# Mutating a minibinder against a Streptomyces EF-hand protein

The target is an EF-hand domain-containing protein from Streptomyces, and the sequence used here may be only one domain of it.

Target sequence: MTGNRSRTRSKGDGAMEGESDACTEVRAAFGRFDTDDDWLLDMSEFGRALARLTGRDRSPQEVERLFLVADVDGDGLISLPEFEDCVTQARCSRSG

Starting minibinder, 82 residues: SMRNEMYAAIASLKSLRGRVVKKQDKEAAKEVLRLALEIKRRLPGAVKGAIRLLRRNREMLRRRGLEDYAKAFEKIIKILEQ

This is the structural model for those sequences.
């Protein structure tokens, strides 16, 4: 059964349900902290986006470590694909 | 969708300029200009991000003594700011 959405066709088909809920959640966190609407996060915004997504604060050192790994190009800014990859790796490495 | 195009354009610009900074790839530098002009024309919502990226890259290039590339990026930034 489709859980809480068993009913509303008027919403469901157009509400990005074709993508995974985890992917939508990650994009929402990215967009929430992209304060300049420039499609990029700096280190501070990245740390806040991760905190919102995971519900926990991290030390500045842990944020910097994760940021440096995620910022593949080394320019001090994170694109959405880099952020998505960072979250995917973090989720996979916990179980591994 | 237009949002997905903006995400993709900014990610592409990051990759191209990364090759300029790391490998001094002249062909990538030409593609940076082409992509920046496409962003200005088709994706104005991504112009601010493009400027932000190119400014950081210009500074990285200057610190490494790659002045010709830094000047090329400065010219592109000025075009985007118009």
């Amino acid at each position: 059964m489709t859980g809480n959405r068993s009913r509303t066709r008027s919403k469901g088909d157009g509400a990005m349900e074709g993508e995974s809920d985890a992917c939508t959640e990650v994009r929402a966190a990215f967009g929430r902290f992209d304060t300049d609407d420039d499609w990029l996060l700096d280190m501070s915004e990245f740390g806040r986006a991760l905190a919102r997504l995971t519900g926990r604060d991290r030390s500045p050192q842990e944020v910097e470590r994760l940021f440096l790994v995620a910022d593949v190009d080394g320019d001090g800014l994170i694109s959405l694909p880099e952020f998505e990859d960072c979250v995917t790796q973090a989720r996979c490495s916990r179980s591994g | 969708s237009m949002r997905n195009e903006m995400y993709a354009a900014i990610a592409s610009l990051k990759s191209l300029r990364g090759r300029v900074v790391k490998k001094q790839d002249k062909e990538a530098a030409k593609e940076v200009l082409r992509l920046a002009l496409e962003i200005k024309r088709r994706l104005p919502g991504a112009v601010k991000g493009a400027i932000r990226l190119l400014r950081r890259n210009r500074e990285m290039l200057r610190r490494r003594g790659l002045e010709d590339y830094a000047k090329a990026f400065e010219k592109i930034i000025k075009i985007l700011e118009q």

The site centres on two aspartate-rich target loops, D36 to D42 and D71 to S79, with hydrophobic side chains such as W39, L40 and L77 among the acids. The starting binder met this surface with helices 1 and 3.

Every structure and effect described here was computed, and none was measured. Each round was compared with the parent, the best design up to that point.

## Round 1: R17->S

Consider R17->S, which was predicted to improve binding greatly. In helix 1, R17 had rested against target D73 and D75 and formed a salt bridge with D75. Serine made no lasting contact, and binder L53 also loosened from target L40.

Lost contacts alone do not explain a gain. However, binder K14 now reached target D73, so the arginine may have been crowding its neighbour at the acidic loop. This variant became the parent.

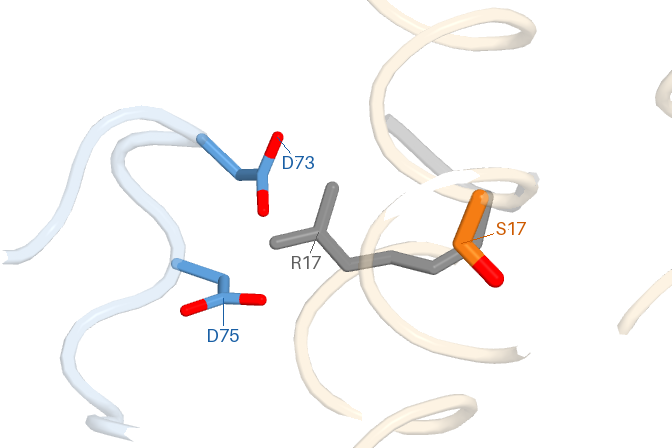
R17->S beside target D73 and D75, with the old side chain in gray, the new one in orange and the target's residues in blue. Throughout, dashed lines are the polar contacts of just the one model drawn; the text follows the consensus of the predictions, so the two can differ.

## Round 2: R3->E and K14->L

For the R3->E, K14->L variant, predicted binding strength shrank sharply. Both positions lie in helix 1. R3 had leaned on target W39, while K14 formed salt bridges with target D71, D73, D75 and E82 and a hydrogen bond to the L77 backbone.

The variant could not be placed reliably. Leucine cannot pair with those acids, and glutamate adds negative charge against an acidic surface, so either could have contributed. Both were dropped.

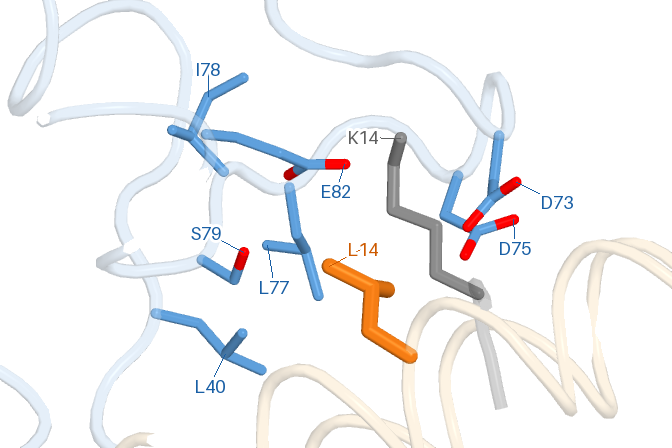
K14->L among target D73, D75, L77 and E82.

## Round 3: A46->N

For modelled binding to the target, A46->N was highly detrimental. A46, in helix 3, had only grazed target W39, yet asparagine left no dependable binding arrangement. A lightly contacting alanine may occupy a spot with no room for anything larger or more polar. The parent kept it.

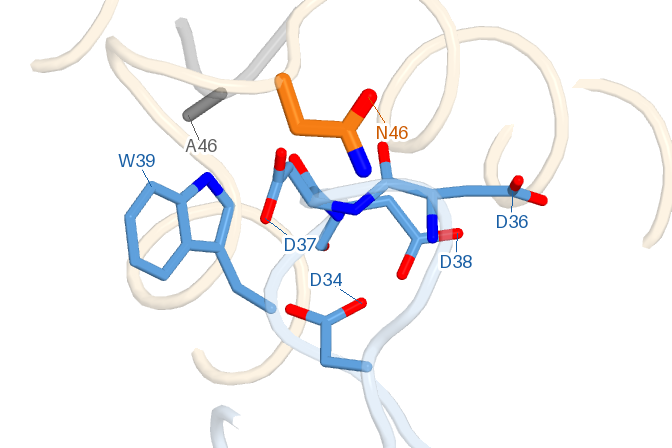
A46->N near target D38 and W39, with the variant laid onto the parent's pose.

## Round 4: L53->F

With L53->F, the binder was predicted to grip the target far worse. This helix 3 leucine had lain in light contact with target L40, D75 and L77, and the variant's position on the target was uncertain. Phenylalanine is also hydrophobic, so its bulk or flat shape was the likelier problem. Leucine stayed.

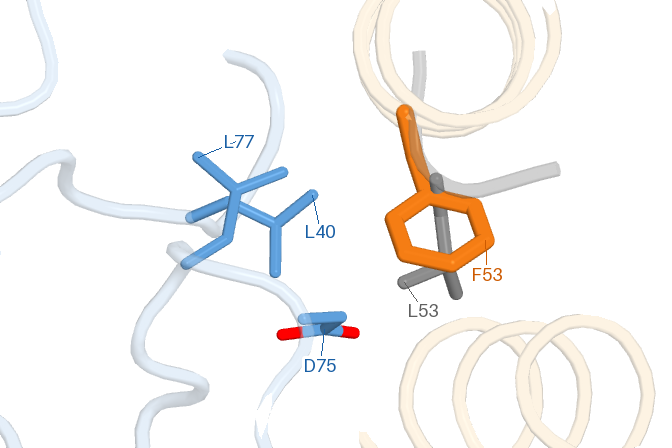
L53->F beside target L40, D75 and L77.

## Round 5: Y7->Q and R52->Q

Consider Y7->Q with R52->Q, a pair predicted to weaken binding severely. In helix 1, Y7 had nestled against target F30, W39 and L80, and glutamine lost F30. In helix 3, R52 gave up salt bridges with target D38 and D42 for a hydrogen bond to D38, while still touching L77. Binder G45 also lost its backbone hydrogen bond to target W39.

Reduced aromatic packing and lost charge pairing were both plausible causes. Neither mutation was retained.

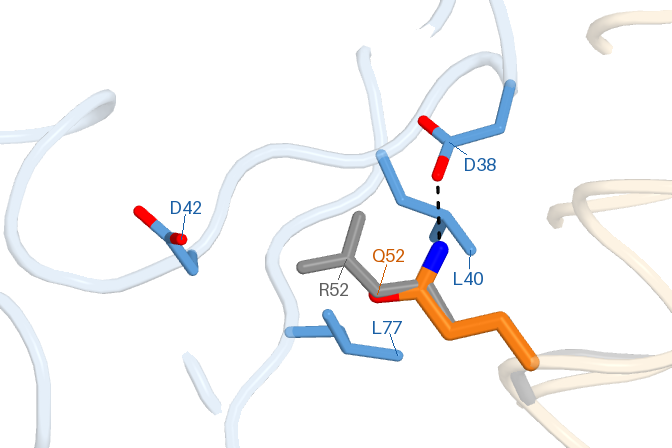
R52->Q among target D38, L40, D42 and L77.

## Round 6: M6->K and G45->P

For the M6->K, G45->P variant, computed binding strength fell steeply. Lysine in helix 1 still lay against target W39, as methionine had. In helix 3, proline lost the glycine's backbone hydrogen bond to W39 and merely brushed target D37 and W39.

Proline has no backbone NH and restricts the chain, which made it a suspect, though a charge at position 6 could also have hurt. The pair was discarded.

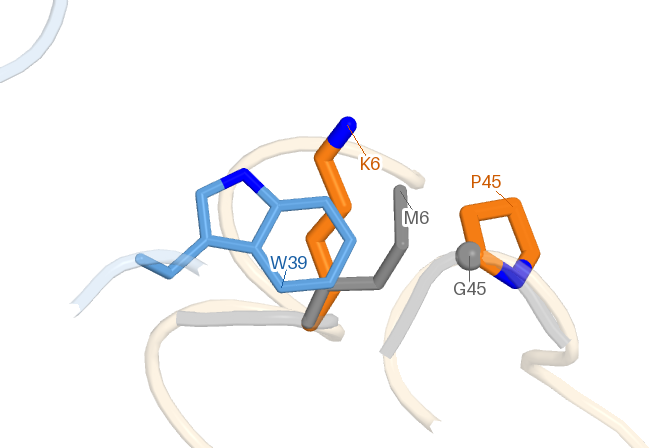
G45->P and M6->K around target W39.

## Round 7: N4->D and G45->Q

For predicted binding, N4->D with G45->Q was beneficial. N4, in helix 1, had no stable target contact, whereas aspartate formed a salt bridge with target R27. Glutamine preserved the backbone hydrogen bond to target W39, showing that this bond did not require glycine.

The new charge pair may have helped, and glutamine generally favors helices more than glycine does, but their shares could not be separated. Both entered the parent.

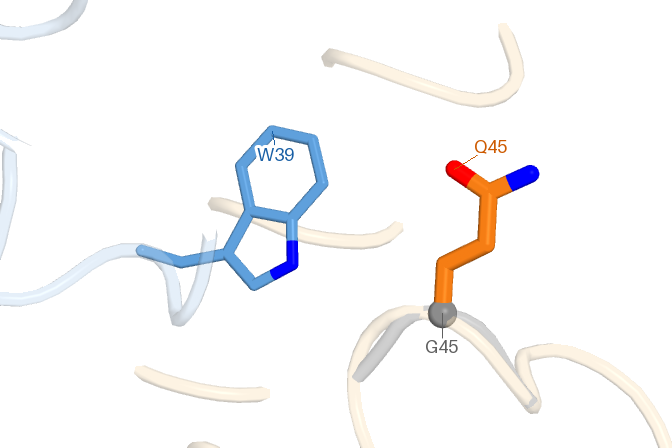
G45->Q next to target W39.

## Round 8: K14->R and Q45->R

With K14->R and Q45->R, the binder's expected grip was much worse. No trustworthy complex emerged to replace the parent's, in which K14 engaged the target's acidic cluster and the Q45 backbone bonded to target W39.

Arginine keeps lysine's charge, but its broad tip may fit poorly among converging acids. The arginine at position 45 could equally have been responsible. The parent was unchanged.

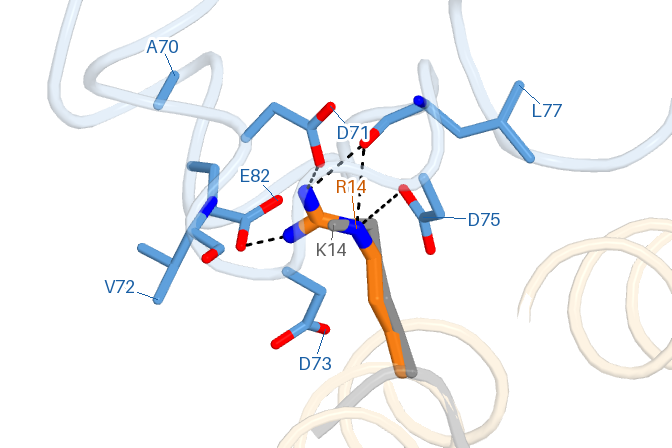
K14->R among target D71, D73, D75 and E82.

## Round 9: I10->E and K48->M

Consider I10->E with K48->M, which greatly worsened modelled binding. I10, in helix 1, had covered target W39 and L40. K48, in helix 3, had hydrogen-bonded to the target D36 backbone and lain along D38.

The variant had no reliable placement. Glutamate would put a charge on a hydrophobic patch, and methionine lacks lysine's hydrogen-bond donor, so both were plausible liabilities. Neither was kept.

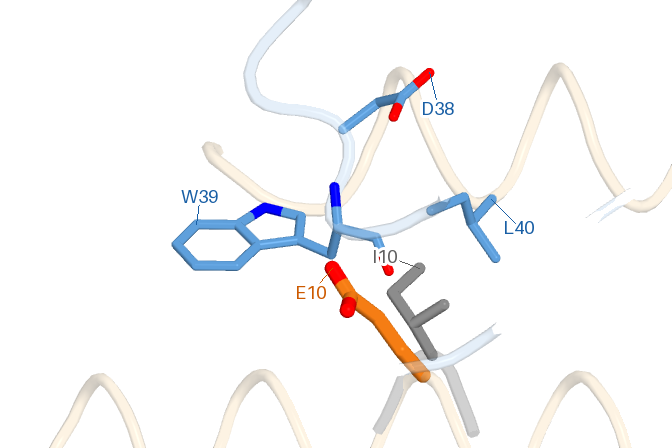
I10->E near target D38, W39 and L40, with the variant laid onto the parent's pose.

## Round 10: K48->I and R56->P

For the K48->I, R56->P variant, predicted binding strength dropped heavily. Isoleucine lost the hydrogen bond to target D36 and only skimmed D38. Further along helix 3, R56 had bonded to the backbone of target D75 and G76 and rested on L77, whereas proline touched only D75.

Binder R52 gained packing against target D38, but this evidently did not offset the lost bonds or possible helix distortion. Both mutations were dropped.

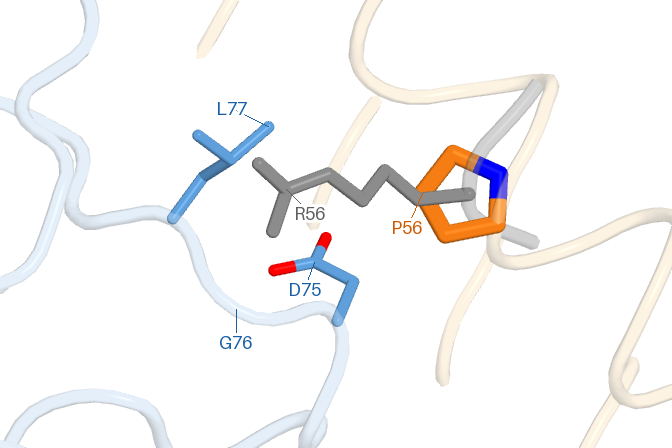
R56->P beside target D75, G76 and L77.

## Round 11: S1->V

For computed binding, S1->V was detrimental. Neither residue at the binder's N-terminus made a persistent target contact, so the contacts did not explain the decline. Serine remained.

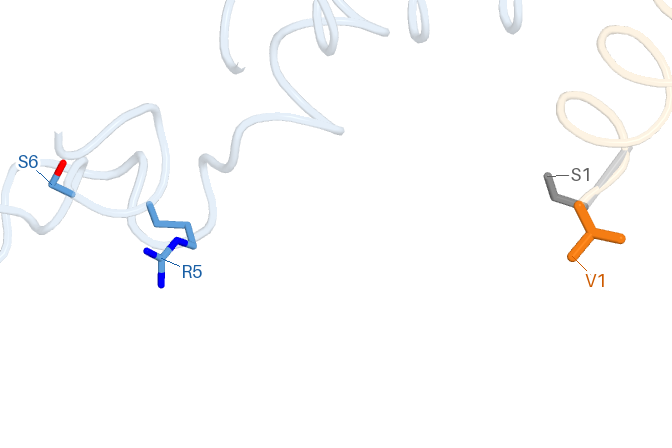
S1->V near target R5 and S6.

## Round 12: E67->K

With E67->K, the binder was predicted to grip about as well as before. Neither side chain at this helix 4 position engaged the target, which suggested that positive charge away from the site offered little. The mutation was not adopted.

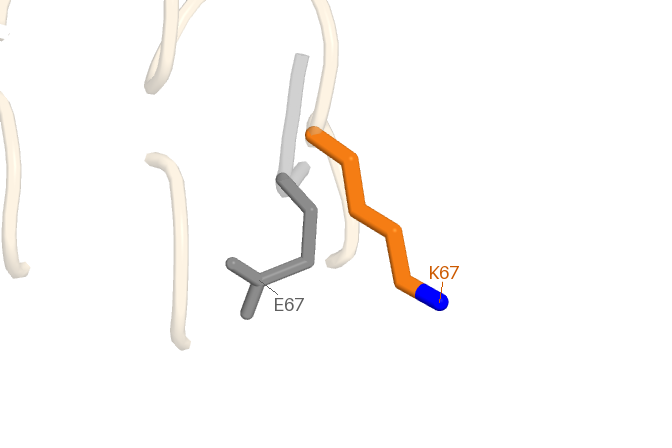
E67->K, with no target residue close enough to be drawn.

## Round 13: K14->Y and A46->N

Consider K14->Y with A46->N, which was predicted to impair binding severely. Tyrosine could not supply lysine's salt bridges to the target's acids, asparagine again replaced the alanine beside target W39, and the complex was uncertain. Because A46->N had been very damaging alone, this round said little about tyrosine. Both were set aside.

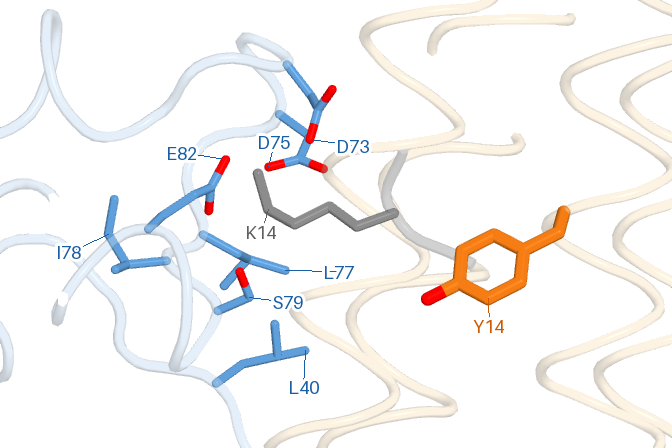
K14->Y near target D73, D75 and E82, with the variant laid onto the parent's pose.

## Round 14: L13->F and K26->E

For the L13->F, K26->E variant, predicted binding strength grew. Position 13 in helix 1 and position 26 in helix 2 had no sustained target contact before or after. The contacts gave no explanation, although an effect on the binder's own fold was possible. Both were carried forward.

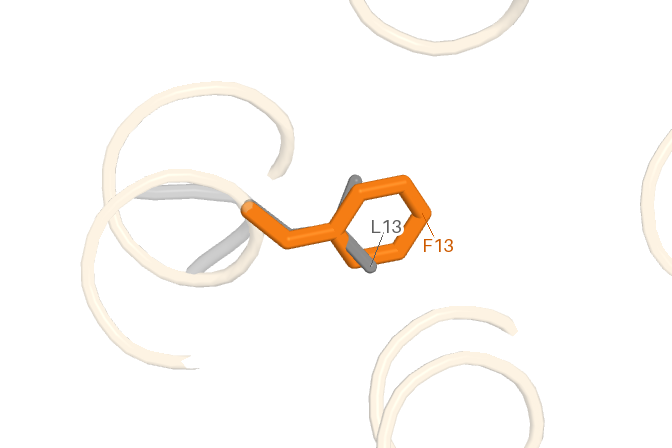
L13->F, with no target residue near enough to be shown.

## Round 15: R3->F and M60->N

For modelled binding, R3->F with M60->N was about neutral. Phenylalanine kept arginine's contact with target W39 and also reached S10 and K11 near the target's N-terminus. In helix 3, asparagine exchanged methionine's packing on target G74 and D75 for a hydrogen bond to the G74 backbone.

Both positions may be tolerant, or opposing effects may have cancelled. The parent stood.

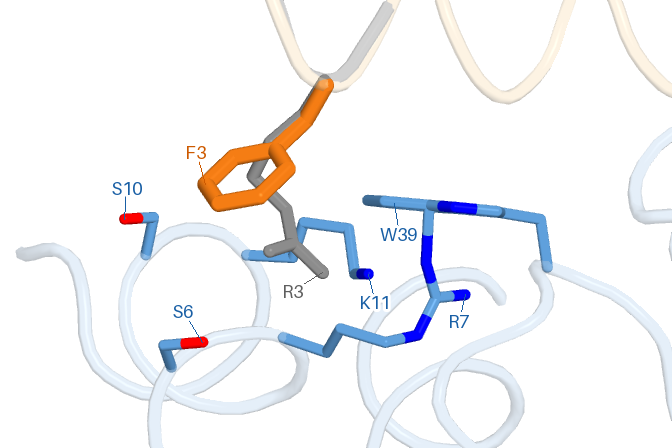
R3->F near target S10, K11 and W39, with the old binder laid onto the new pose.

## Round 16: M6->W and I10->L

With M6->W and I10->L, the binder was expected to hold the target far less well. Both new helix 1 side chains still met target W39, but leucine lost isoleucine's contact with target L40, and binder Y7 came away from target F30. Extra bulk, altered branching or both may have disturbed the fit. Neither was taken up.

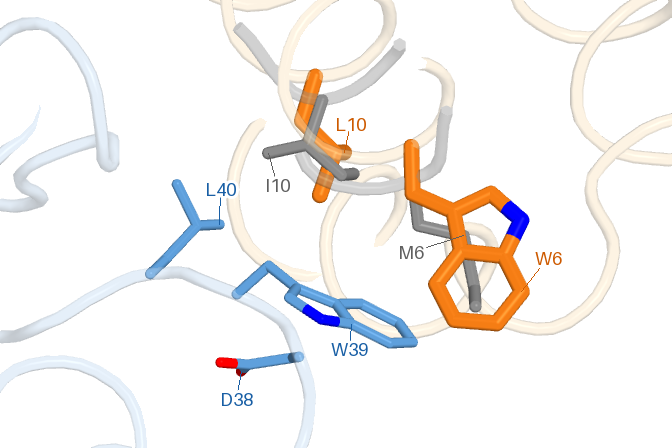
I10->L and M6->W beside target D38, W39 and L40.

## Round 17: K48->P and R52->W

Consider K48->P with R52->W, which brought a large predicted loss of binding. These mutations removed the side chains that hydrogen-bonded to target D36 and formed salt bridges with D38 and D42. No convincing complex remained. Lost charges, tryptophan's bulk and a proline in helix 3 could each have contributed, and the pair was discarded.

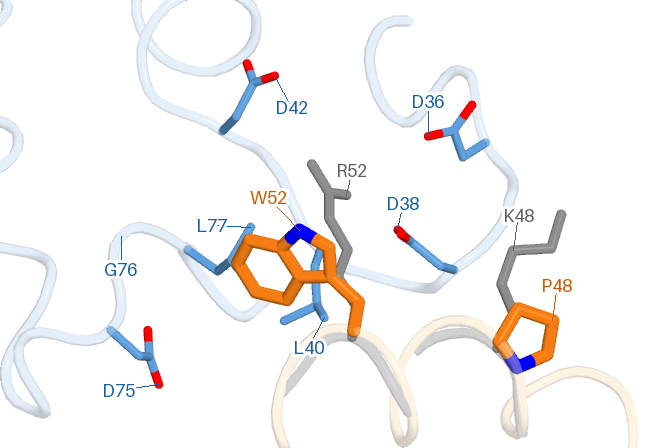
R52->W and K48->P near target D36, D38 and D42, with the variant laid onto the parent's pose.

## The final design

The best design came from round 14 and carried N4->D, L13->F, R17->S, K26->E and G45->Q. Its predicted binding was far better than the starting binder's, and its interface was modelled with confidence.

Final sequence: SMRDEMYAAIASFKSLSGRVVKKQDEEAAKEVLRLALEIKRRLPQAVKGAIRLLRRNREMLRRRGLEDYAKAFEKIIKILEQ

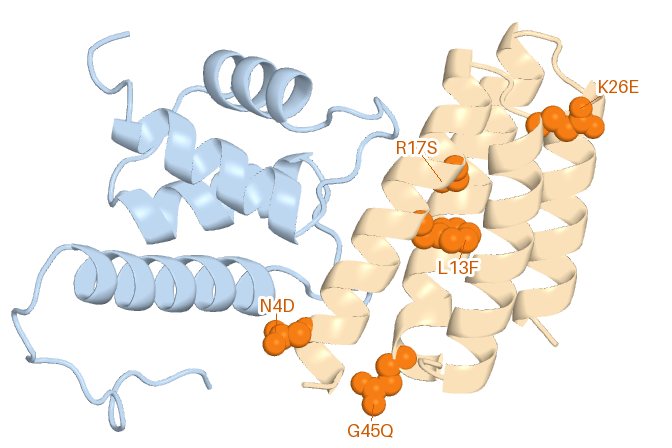
The final complex, with the target in pale blue, the binder in pale orange and side chains that differ from the start as orange spheres.

## What this target wants from a binder

The predictions favor a closely fitted hydrophobic patch, with binder M6, Y7 and I10 around target W39 and binder L53 against target L40 and L77. They also favor well-placed positive side chains: binder K14 in the target's D71, D73, D75 and E82 cluster, R52 at D38 and D42, and K48 and R56 at the loop backbones. Apart from L53, these positions changed only in pairs, so their individual importance is inferred.

Positive charge was not favored everywhere, since serine outperformed arginine at binder position 17. The models also preferred an aspartate at position 4, facing target R27, together with a glutamine at 45 that kept the backbone bond to target W39.

The predictions argue against asparagine at binder position 46 and phenylalanine at 53 and, less directly, against prolines in helix 3, charges in the hydrophobic patch and removing the basic side chains that meet the loops.